Side-chain preferences of a minibinder against bacterial gluconokinase

The target is a bacterial gluconokinase with the sequence: MTQQLKNSRAIVVMGVCGSGKSHIGRLLASQLGARFIEGDDFHPAENVRKMAAGQALDDADRAGWLAALADALLSAAQAGEAVVLSCSALKRSYRQVLATGAPFQLVVLHGSRALLFERVSARASHFMPASLLDSQLATLELPGSEETAIQMDIAAPAEQIVAGLCAQLGHAAATI

The starting design is a helical minibinder of 78 residues: MSEELRERLKEAIREFFERLKREMRGMSYEEAIEYFLRETRENVRRMAKENGVTESEYIDLTMEVLYEYPELMENLFD

Predicted starting complex, target first:
Amino acid sequence: MTQQLKNSRAIVVMGVCGSGKSHIGRLLASQLGARFIEGDDFHPAENVRKMAAGQALDDADRAGWLAALADALLSAAQAGEAVVLSCSALKRSYRQVLATGAPFQLVVLHGSRALLFERVSARASHFMPASLLDSQLATLELPGSEETAIQMDIAAPAEQIVAGLCAQLGHAAATI
Amino acid sequence: MSEELRERLKEAIREFFERLKREMRGMSYEEAIEYFLRETRENVRRMAKENGVTESEYIDLTMEVLYEYPELMENLFD
Repeated sequence: MTQQLKNSRAIVVMGVCGSGKSHIGRLLASQLGARFIEGDDFHPAENVRKMAAGQALDDADRAGWLAALADALLSAAQAGEAVVLSCSALKRSYRQVLATGAPFQLVVLHGSRALLFERVSARASHFMPASLLDSQLATLELPGSEETAIQMDIAAPAEQIVAGLCAQLGHAAATI
Repeated sequence: MSEELRERLKEAIREFFERLKREMRGMSYEEAIEYFLRETRENVRRMAKENGVTESEYIDLTMEVLYEYPELMENLFD
């Protein structure tokens, strides 16, 4: 049965490669009756064209992408829609840009380096070098005390993670 | 360009990105990005030349394919 967010709330699910942020985000959105937004779908046409031409994105290109996501959050809030956004919002500054669109509940999917490495390595025939995971972990800025976040350990099955998230999101109002 | 050539190129574009995603599995982030950009740049040059279209025309077709199949680009730019 669909769970509705109180006050048409926005939720941002973040995590590094291998954390399952899009999978968890889709399941969470389904359980809450919220719209799911895949952050990678919101690259401006110019970013997509650069990548289609084999050109790298620069810092200004990423800022445009984050602004487009912030606009999506604003639009959902104005329409009274509950949303779950999957986004690698690894830096605090990225999350600050998203917040200019609408307030959101941050969900941080975390796991040990060993578990994350195991998951990314199991998906491919090629060895997943530790340097990719270490680069993402080094970029990751965990929420500060001024950011209220729900942190979820990814060691559990996805269904258990989503059930835990739903409980935490609704426990104060006994709406679950 | 003829409708036949257009459709053949769009299928090749889809196959290119599907293959590229498989080949990049297991690479480091920096290796994967570098590989993606290099292979994509080279593919644009080669396919445009071999098929008698401009690189801009080939890139326009690529945009059409990417809009039709957004999953081809998912998680490449995070």

The site includes target residues His43 to Leu57, a short helix with flanking loops, and a loop and helix running from Arg123 to Gln136. All structures and binding effects described here, however plausible, are computed predictions rather than measurements. Each mutant is made from, and compared with, the best design so far, called the reference. Edited residues always belong to the binder.

The first mutant combines Ile59 to Tyr, Asp60 to Gln, Glu74 to Tyr and Asp78 to Leu. In helix 3, Ile59 rests on target Arg49 and Ala53, and Asp60 forms a salt bridge with that arginine; Glu74 and Asp78 lie near target Asp40. The predicted effect on binding, judged against the reference, is a reduction. No reliable pose emerges, so the loss of charge pairing at position 60 is only a possible cause.

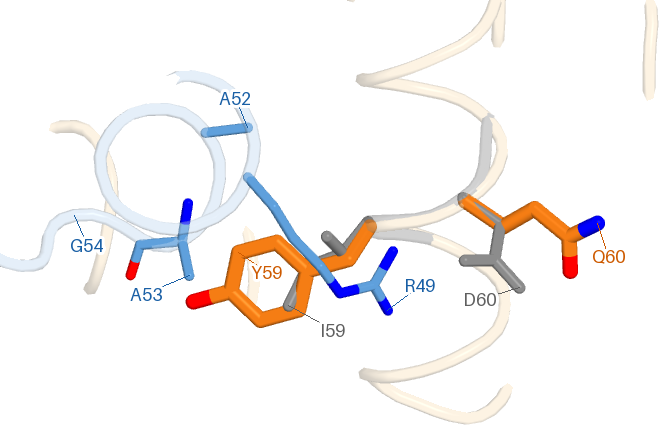
Ile59 to Tyr and Asp60 to Gln overlaid on the reference pose near target Arg49 and Ala53, with old side chains gray, new ones orange and target residues blue. In every panel, a dashed line is a polar contact in that particular model; the text counts only contacts that most of the models share.

Met63 to Trp alters a helix 3 residue lying against target Val48 and Arg49. This edit is predicted to leave the design a poorer binder. The mutant cannot be placed with confidence; perhaps a rigid indole does not fit where flexible methionine does.

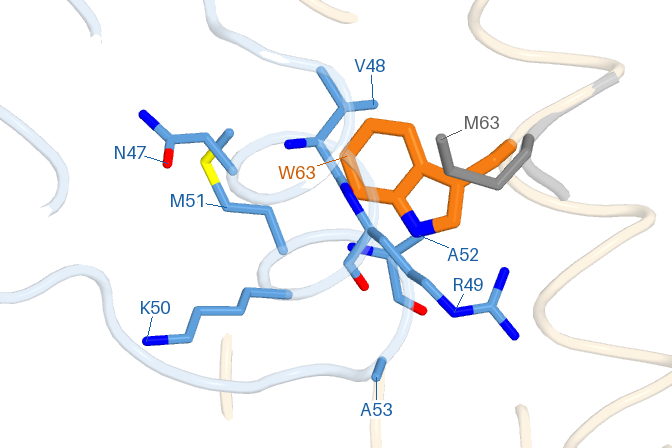
Met63 to Trp overlaid on the reference pose near target Val48 and Arg49.

Lys21 to Leu and Glu71 to Gln, at positions without stable contacts, accompany Asp78 to Ser, where the terminal aspartate touches target Ser88 close to Asp40. Should these edits be adopted, the target is expected to be held far more tightly, and the mutant becomes the reference. The pose shifts: Leu21 meets target His126 and Phe127, Ser78 hydrogen-bonds to target Gln136, and binder Glu74 pairs with target Arg123. Relief of repulsion between the aspartates may contribute, although no edit is isolated.

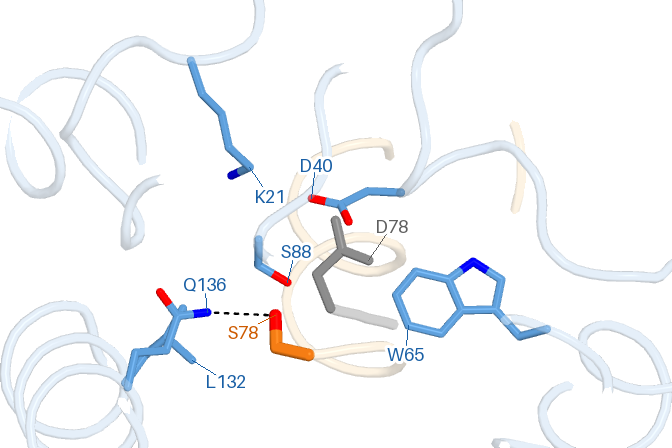
Asp78 to Ser, with target Asp40, Ser88 and Gln136.

Met27 to Val shortens a loop residue that grazes target Met128 and Ser131. The computed effect on binding is essentially neutral, and the reference stands. Valine makes the same faint contacts, suggesting that this side chain contributes little.

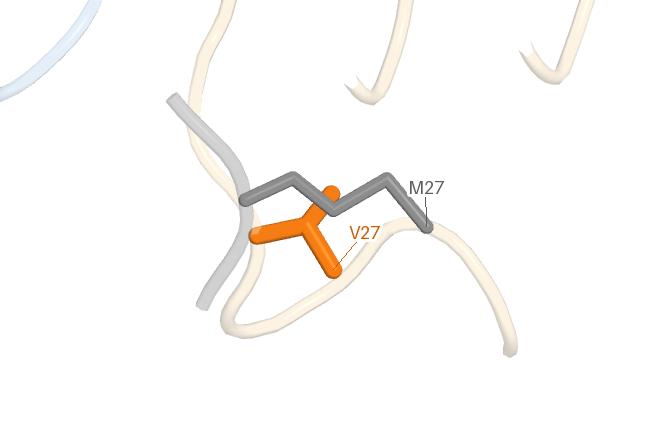
Met27 to Val, with no target residue close enough to draw.

Another mutant carries Leu21 to Asp, Glu30 to Leu, Leu37 to Pro and Phe77 to Val. Glu30 is peripheral, whereas Leu21 touches target Phe127, Leu37 covers target Met51 and Gly54 to Ala56, and Phe77 sits among target His43, Asn47, Val48, Met51 and Leu57. The edits are predicted to make a far poorer binder. No dependable pose is found. Several hydrophobic contacts are probably weakened at once, and proline may distort helix 2.

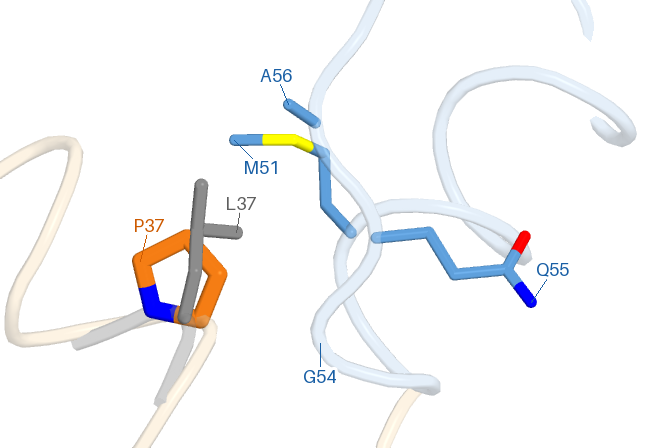
Leu37 to Pro overlaid on the reference pose near target Met51 and Gly54 to Ala56.

Leu21 to Met, Tyr67 to Ile, Glu74 to Arg and Asn75 to Leu come together. Leu21 and Asn75 touch target Phe127, Tyr67 touches target Val48, and Glu74 pairs with target Arg123. With these edits, the target is expected to be held about equally tightly, and none is kept. The salt bridge disappears and Ile67 scarcely reaches its partner, but new contacts, including binder Gln71 against target Phe127, may compensate.

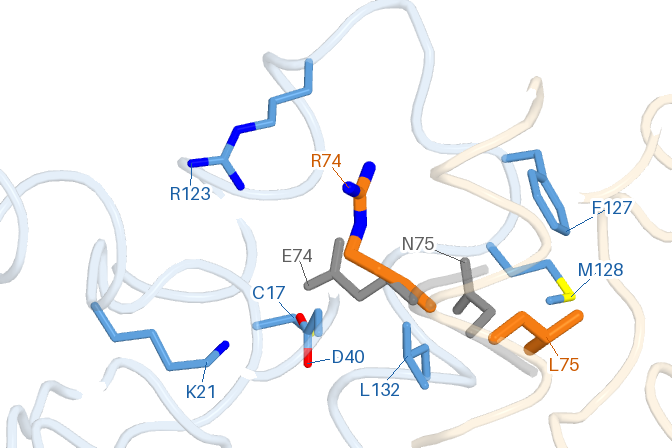
Asn75 to Leu and Glu74 to Arg, with target Asp40, Arg123 and Phe127.

Glu30 to Tyr, at the rim near target Ser135, joins Ile59 to Val, Tyr67 to Leu and Phe77 to Leu, which all face the target's short helix. The modelled effect on binding is a reduction. Val59 and Leu67 keep their partners, but Leu77 loses target Asn47 and Val48, and binder Glu74 loses its salt bridge. Either loss could matter.

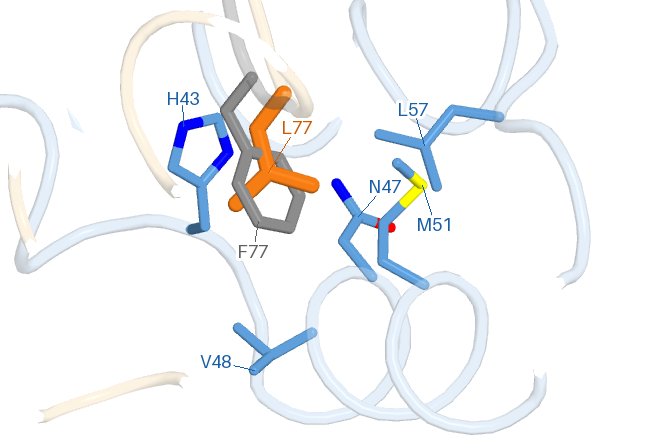
Phe77 to Leu, with target His43, Asn47, Val48, Met51 and Leu57.

Ser56 to Tyr replaces a helix 3 residue that hydrogen-bonds to target Arg49. Against the reference, the prediction is a far poorer binder. Its placement is uncertain, but the large ring probably cannot be accommodated where serine approaches the arginine so closely.

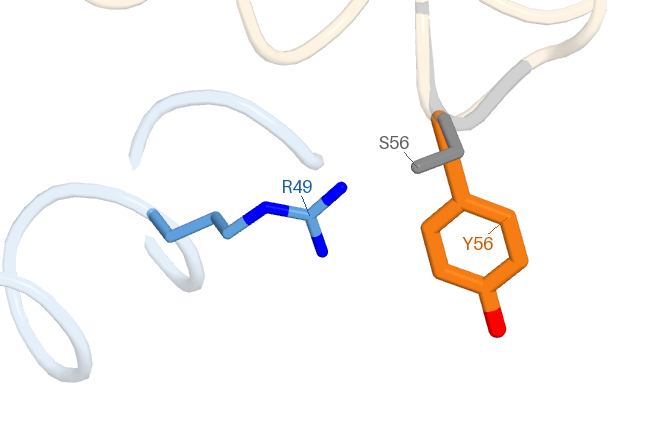
Ser56 to Tyr overlaid on the reference pose beside target Arg49.

Asn75 to Phe changes a helix 4 residue resting on target Phe127 and Leu132. Should it be adopted, the target is expected to be held more tightly, so the edit is carried forward. Phe75 lies against target Phe127 and Met128, a nonpolar surface that plausibly suits an aromatic ring better than an amide. Binder Arg41 also gains a hydrogen bond to the backbone of target Gly54, though neutral mutants show this too.

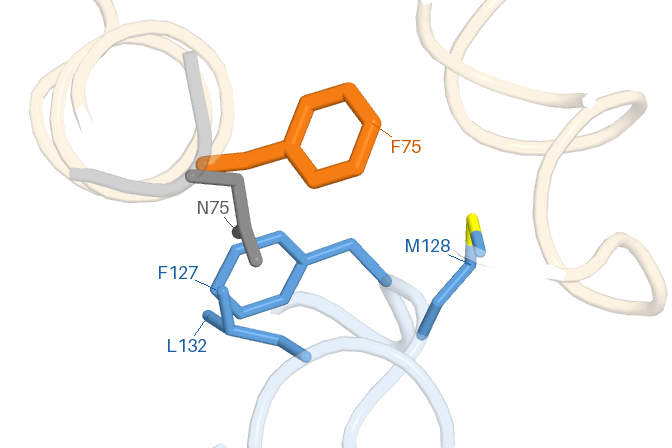
Asn75 to Phe, with target Phe127, Met128 and Leu132.

Arg25 to Lys and Phe75 to Tyr alter neighbours of target Phe127, while Phe77 to Glu replaces the ring beside target Met51 and Leu57. The predicted effect on binding is a large reduction. No trustworthy pose results. Burying a carboxylate at position 77 would be costly, but the other edits may share responsibility.

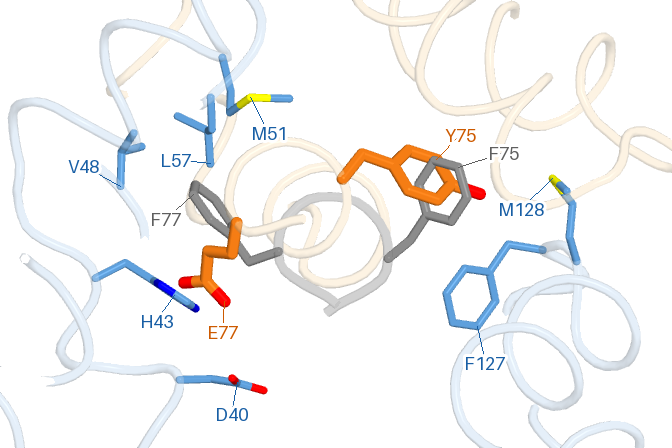
Phe77 to Glu and Phe75 to Tyr overlaid on the reference pose near target Asp40, Met51 and Phe127.

Arg25 to Asn, Met27 to Tyr, Thr40 to Leu and Ile59 to Met form the next mutant. Arg25 touches target Phe127, Met27 grazes target Ser131, Thr40 covers target Ala52 and Gly54, and Ile59 spans target Arg49, Ala52 and Ala53. The set is predicted to leave a much poorer binder. Met59 retains only Ala53 and Asn25 loses Phe127, although Tyr27 gains a backbone hydrogen bond and Leu40 keeps its partners. Thinner packing on both parts of the site is a likely explanation.

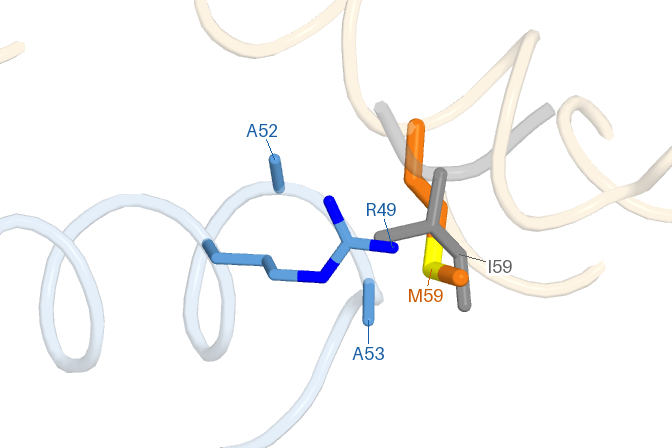
Ile59 to Met, with target Arg49, Ala52 and Ala53.

Phe36 to Trp enlarges a helix 2 residue that only brushes target Met51. With this edit, the target is expected to be held about as tightly, and the reference is unchanged. The indole hydrogen-bonds to that methionine's backbone, but binder Ala32, Leu37 and Phe75 lose some packing, which may cancel the gain.

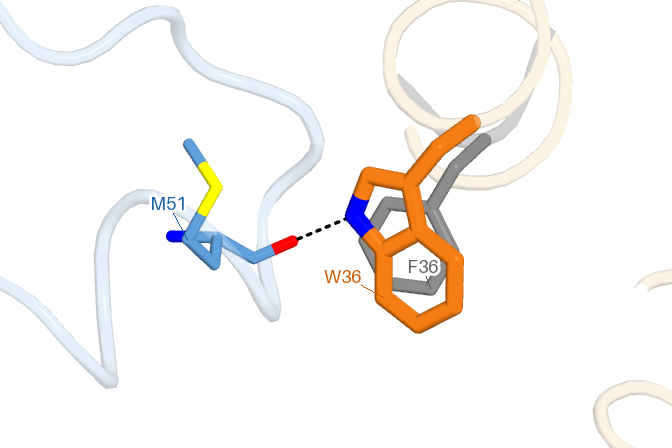
Phe36 to Trp, with target Met51.

Leu37 to Arg and Phe77 to Asp alter residues touching target Met51, while Ile59 to Val and Thr62 to Lys alter residues touching target Ala52. Their joint effect on computed binding is a reduction. Val59 and Lys62 keep their partners, but Arg37 and Asp77 lose the methionine. Asp77 hydrogen-bonds to target His43 yet lies near target Asp40, so repulsion may compound the loss of hydrophobic contact.

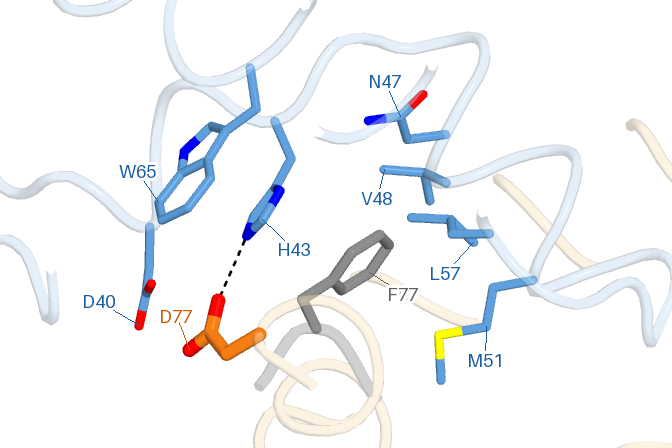
Phe77 to Asp, with target Asp40, His43 and Met51.

Leu37 to Met, Met63 to Leu and Glu74 to Asp are tested together. Leu37 reaches from target Met51 to Ala56, Met63 covers target Ala45, Val48 and Arg49, and Glu74 pairs with target Arg123. The edits are predicted to give a poorer binder. Met37 loses Ala56, Leu63 loses Ala45, and Asp74 exchanges the salt bridge for proximity to target Asp40. Length and shape appear to matter even when chemical class is preserved.

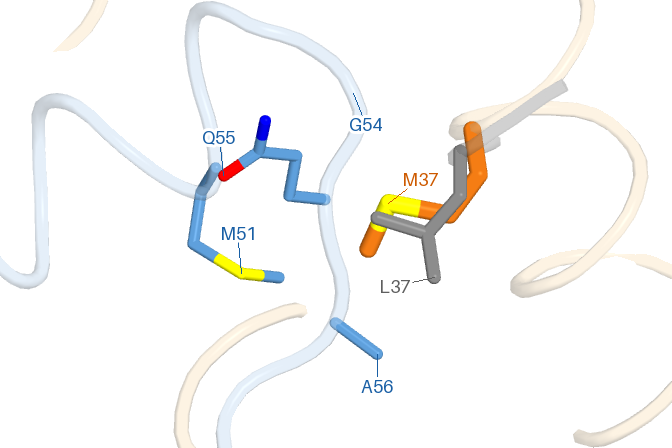
Leu37 to Met, with target Met51, Gly54, Gln55 and Ala56.

Gln71 to Glu adds a charge to a helix 4 residue lying against target Ser125. Were it adopted, the modelled hold on the target would be about the same, so the reference stays. Glu71 hydrogen-bonds to the serine, perhaps only repaying the cost of removing water from the carboxylate.

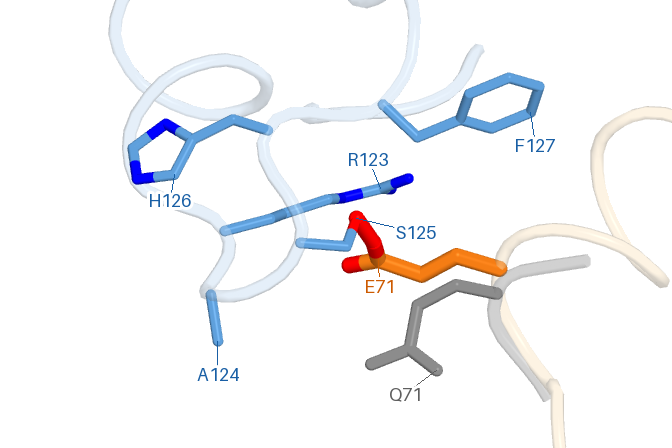
Gln71 to Glu, with target Arg123 to Phe127.

Tyr29 to Arg, Leu37 to Phe and Thr40 to Ser in helix 2 accompany Ser56 to Ala. Tyr29 lies along target Ser131, Leu132 and Ser135, Leu37 and Thr40 both touch target Gly54, and Ser56 bonds to target Arg49. The predicted effect on binding is a large reduction. Without a credible pose the cause remains open, although alanine cannot supply serine's side-chain hydrogen bond.

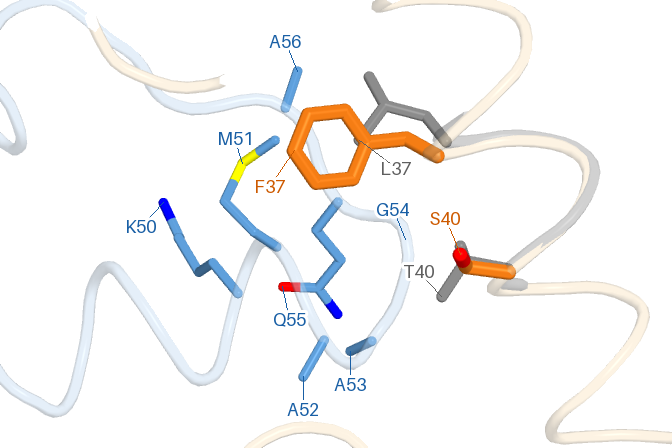
Leu37 to Phe and Thr40 to Ser overlaid on the reference pose near target Lys50 to Ala56.

Leu21 to Lys and Arg25 to Glu, both at residues touching target Phe127, join Phe36 to Trp near target Met51 and Gln71 to Glu beside target Ser125. The combination is predicted to make a better binder and becomes the reference. Lys21 still touches Phe127, presumably through its aliphatic stem, while Glu25 only grazes target Met128. Trp36 and Glu71 form the hydrogen bonds seen earlier; Glu71 also contacts target His126 and Phe127, and binder Phe75 reaches target Leu132. Since Trp36 and Glu71 are each neutral alone, the gain seems to require either their pairing or the other edits.

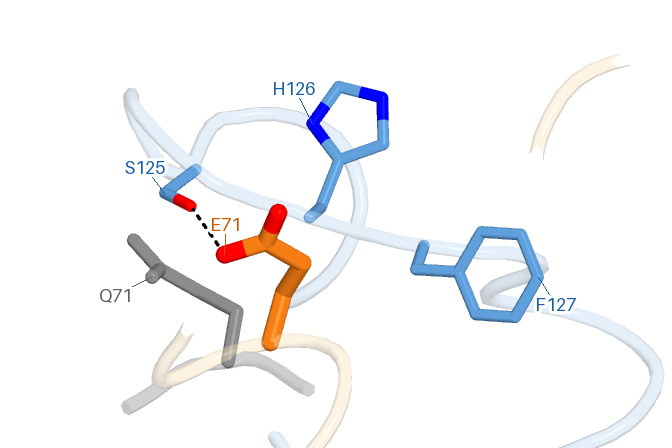
Gln71 to Glu, with target Ser125, His126 and Phe127.

Ser56 to Asn places an amide where serine hydrogen-bonds to target Arg49. Should it be adopted, the target is expected to be held about equally tightly, and serine is retained. Asn56 preserves the bond, consistent with a position suited to compact polar residues.

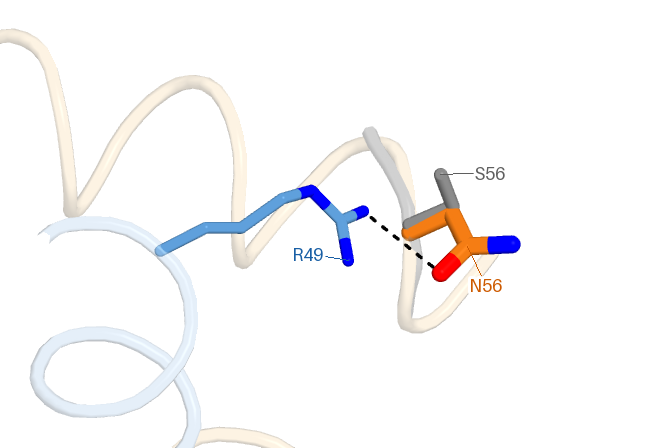
Ser56 to Asn, with target Arg49.

The best design overall, predicted to bind far better than the start, differs from it by Arg25 to Glu, Phe36 to Trp, Asn75 to Phe and Asp78 to Ser, with Lys21 and Glu71 restored. Its sequence is: MSEELRERLKEAIREFFERLKREMEGMSYEEAIEYWLRETRENVRRMAKENGVTESEYIDLTMEVLYEYPELMEFLFS

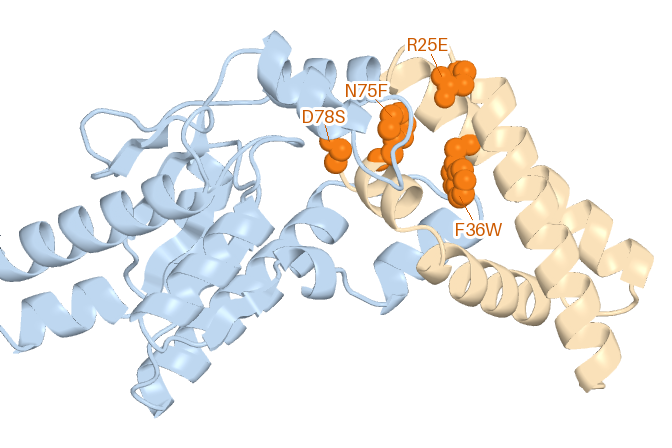
The final complex, with the target pale blue, the binder pale orange and side chains that differ from the start as orange spheres.

The predictions favor a binder that covers both parts of the site with well-fitted nonpolar side chains. Around target Val48, Met51 and Ala52, these are binder Leu37, Ile59, Met63 and the aromatic Phe77, although the evidence for most comes from combined edits. Against target Phe127, Met128 and Leu132 they favor binder Phe75, the only edit to improve predicted binding when tested alone.

The favored polar contacts are binder Ser56 or Asn56, together with Asp60, at target Arg49, binder Glu74 at target Arg123, and an uncharged Ser78 at target Gln136. Binder positions 27 and 71 tolerate the single edits tried. The predictions argue against bulky rings at positions 56 and 63 and, less directly, against proline or charge at 37, smaller or charged residues at 77, and acidic side chains close to target Asp40.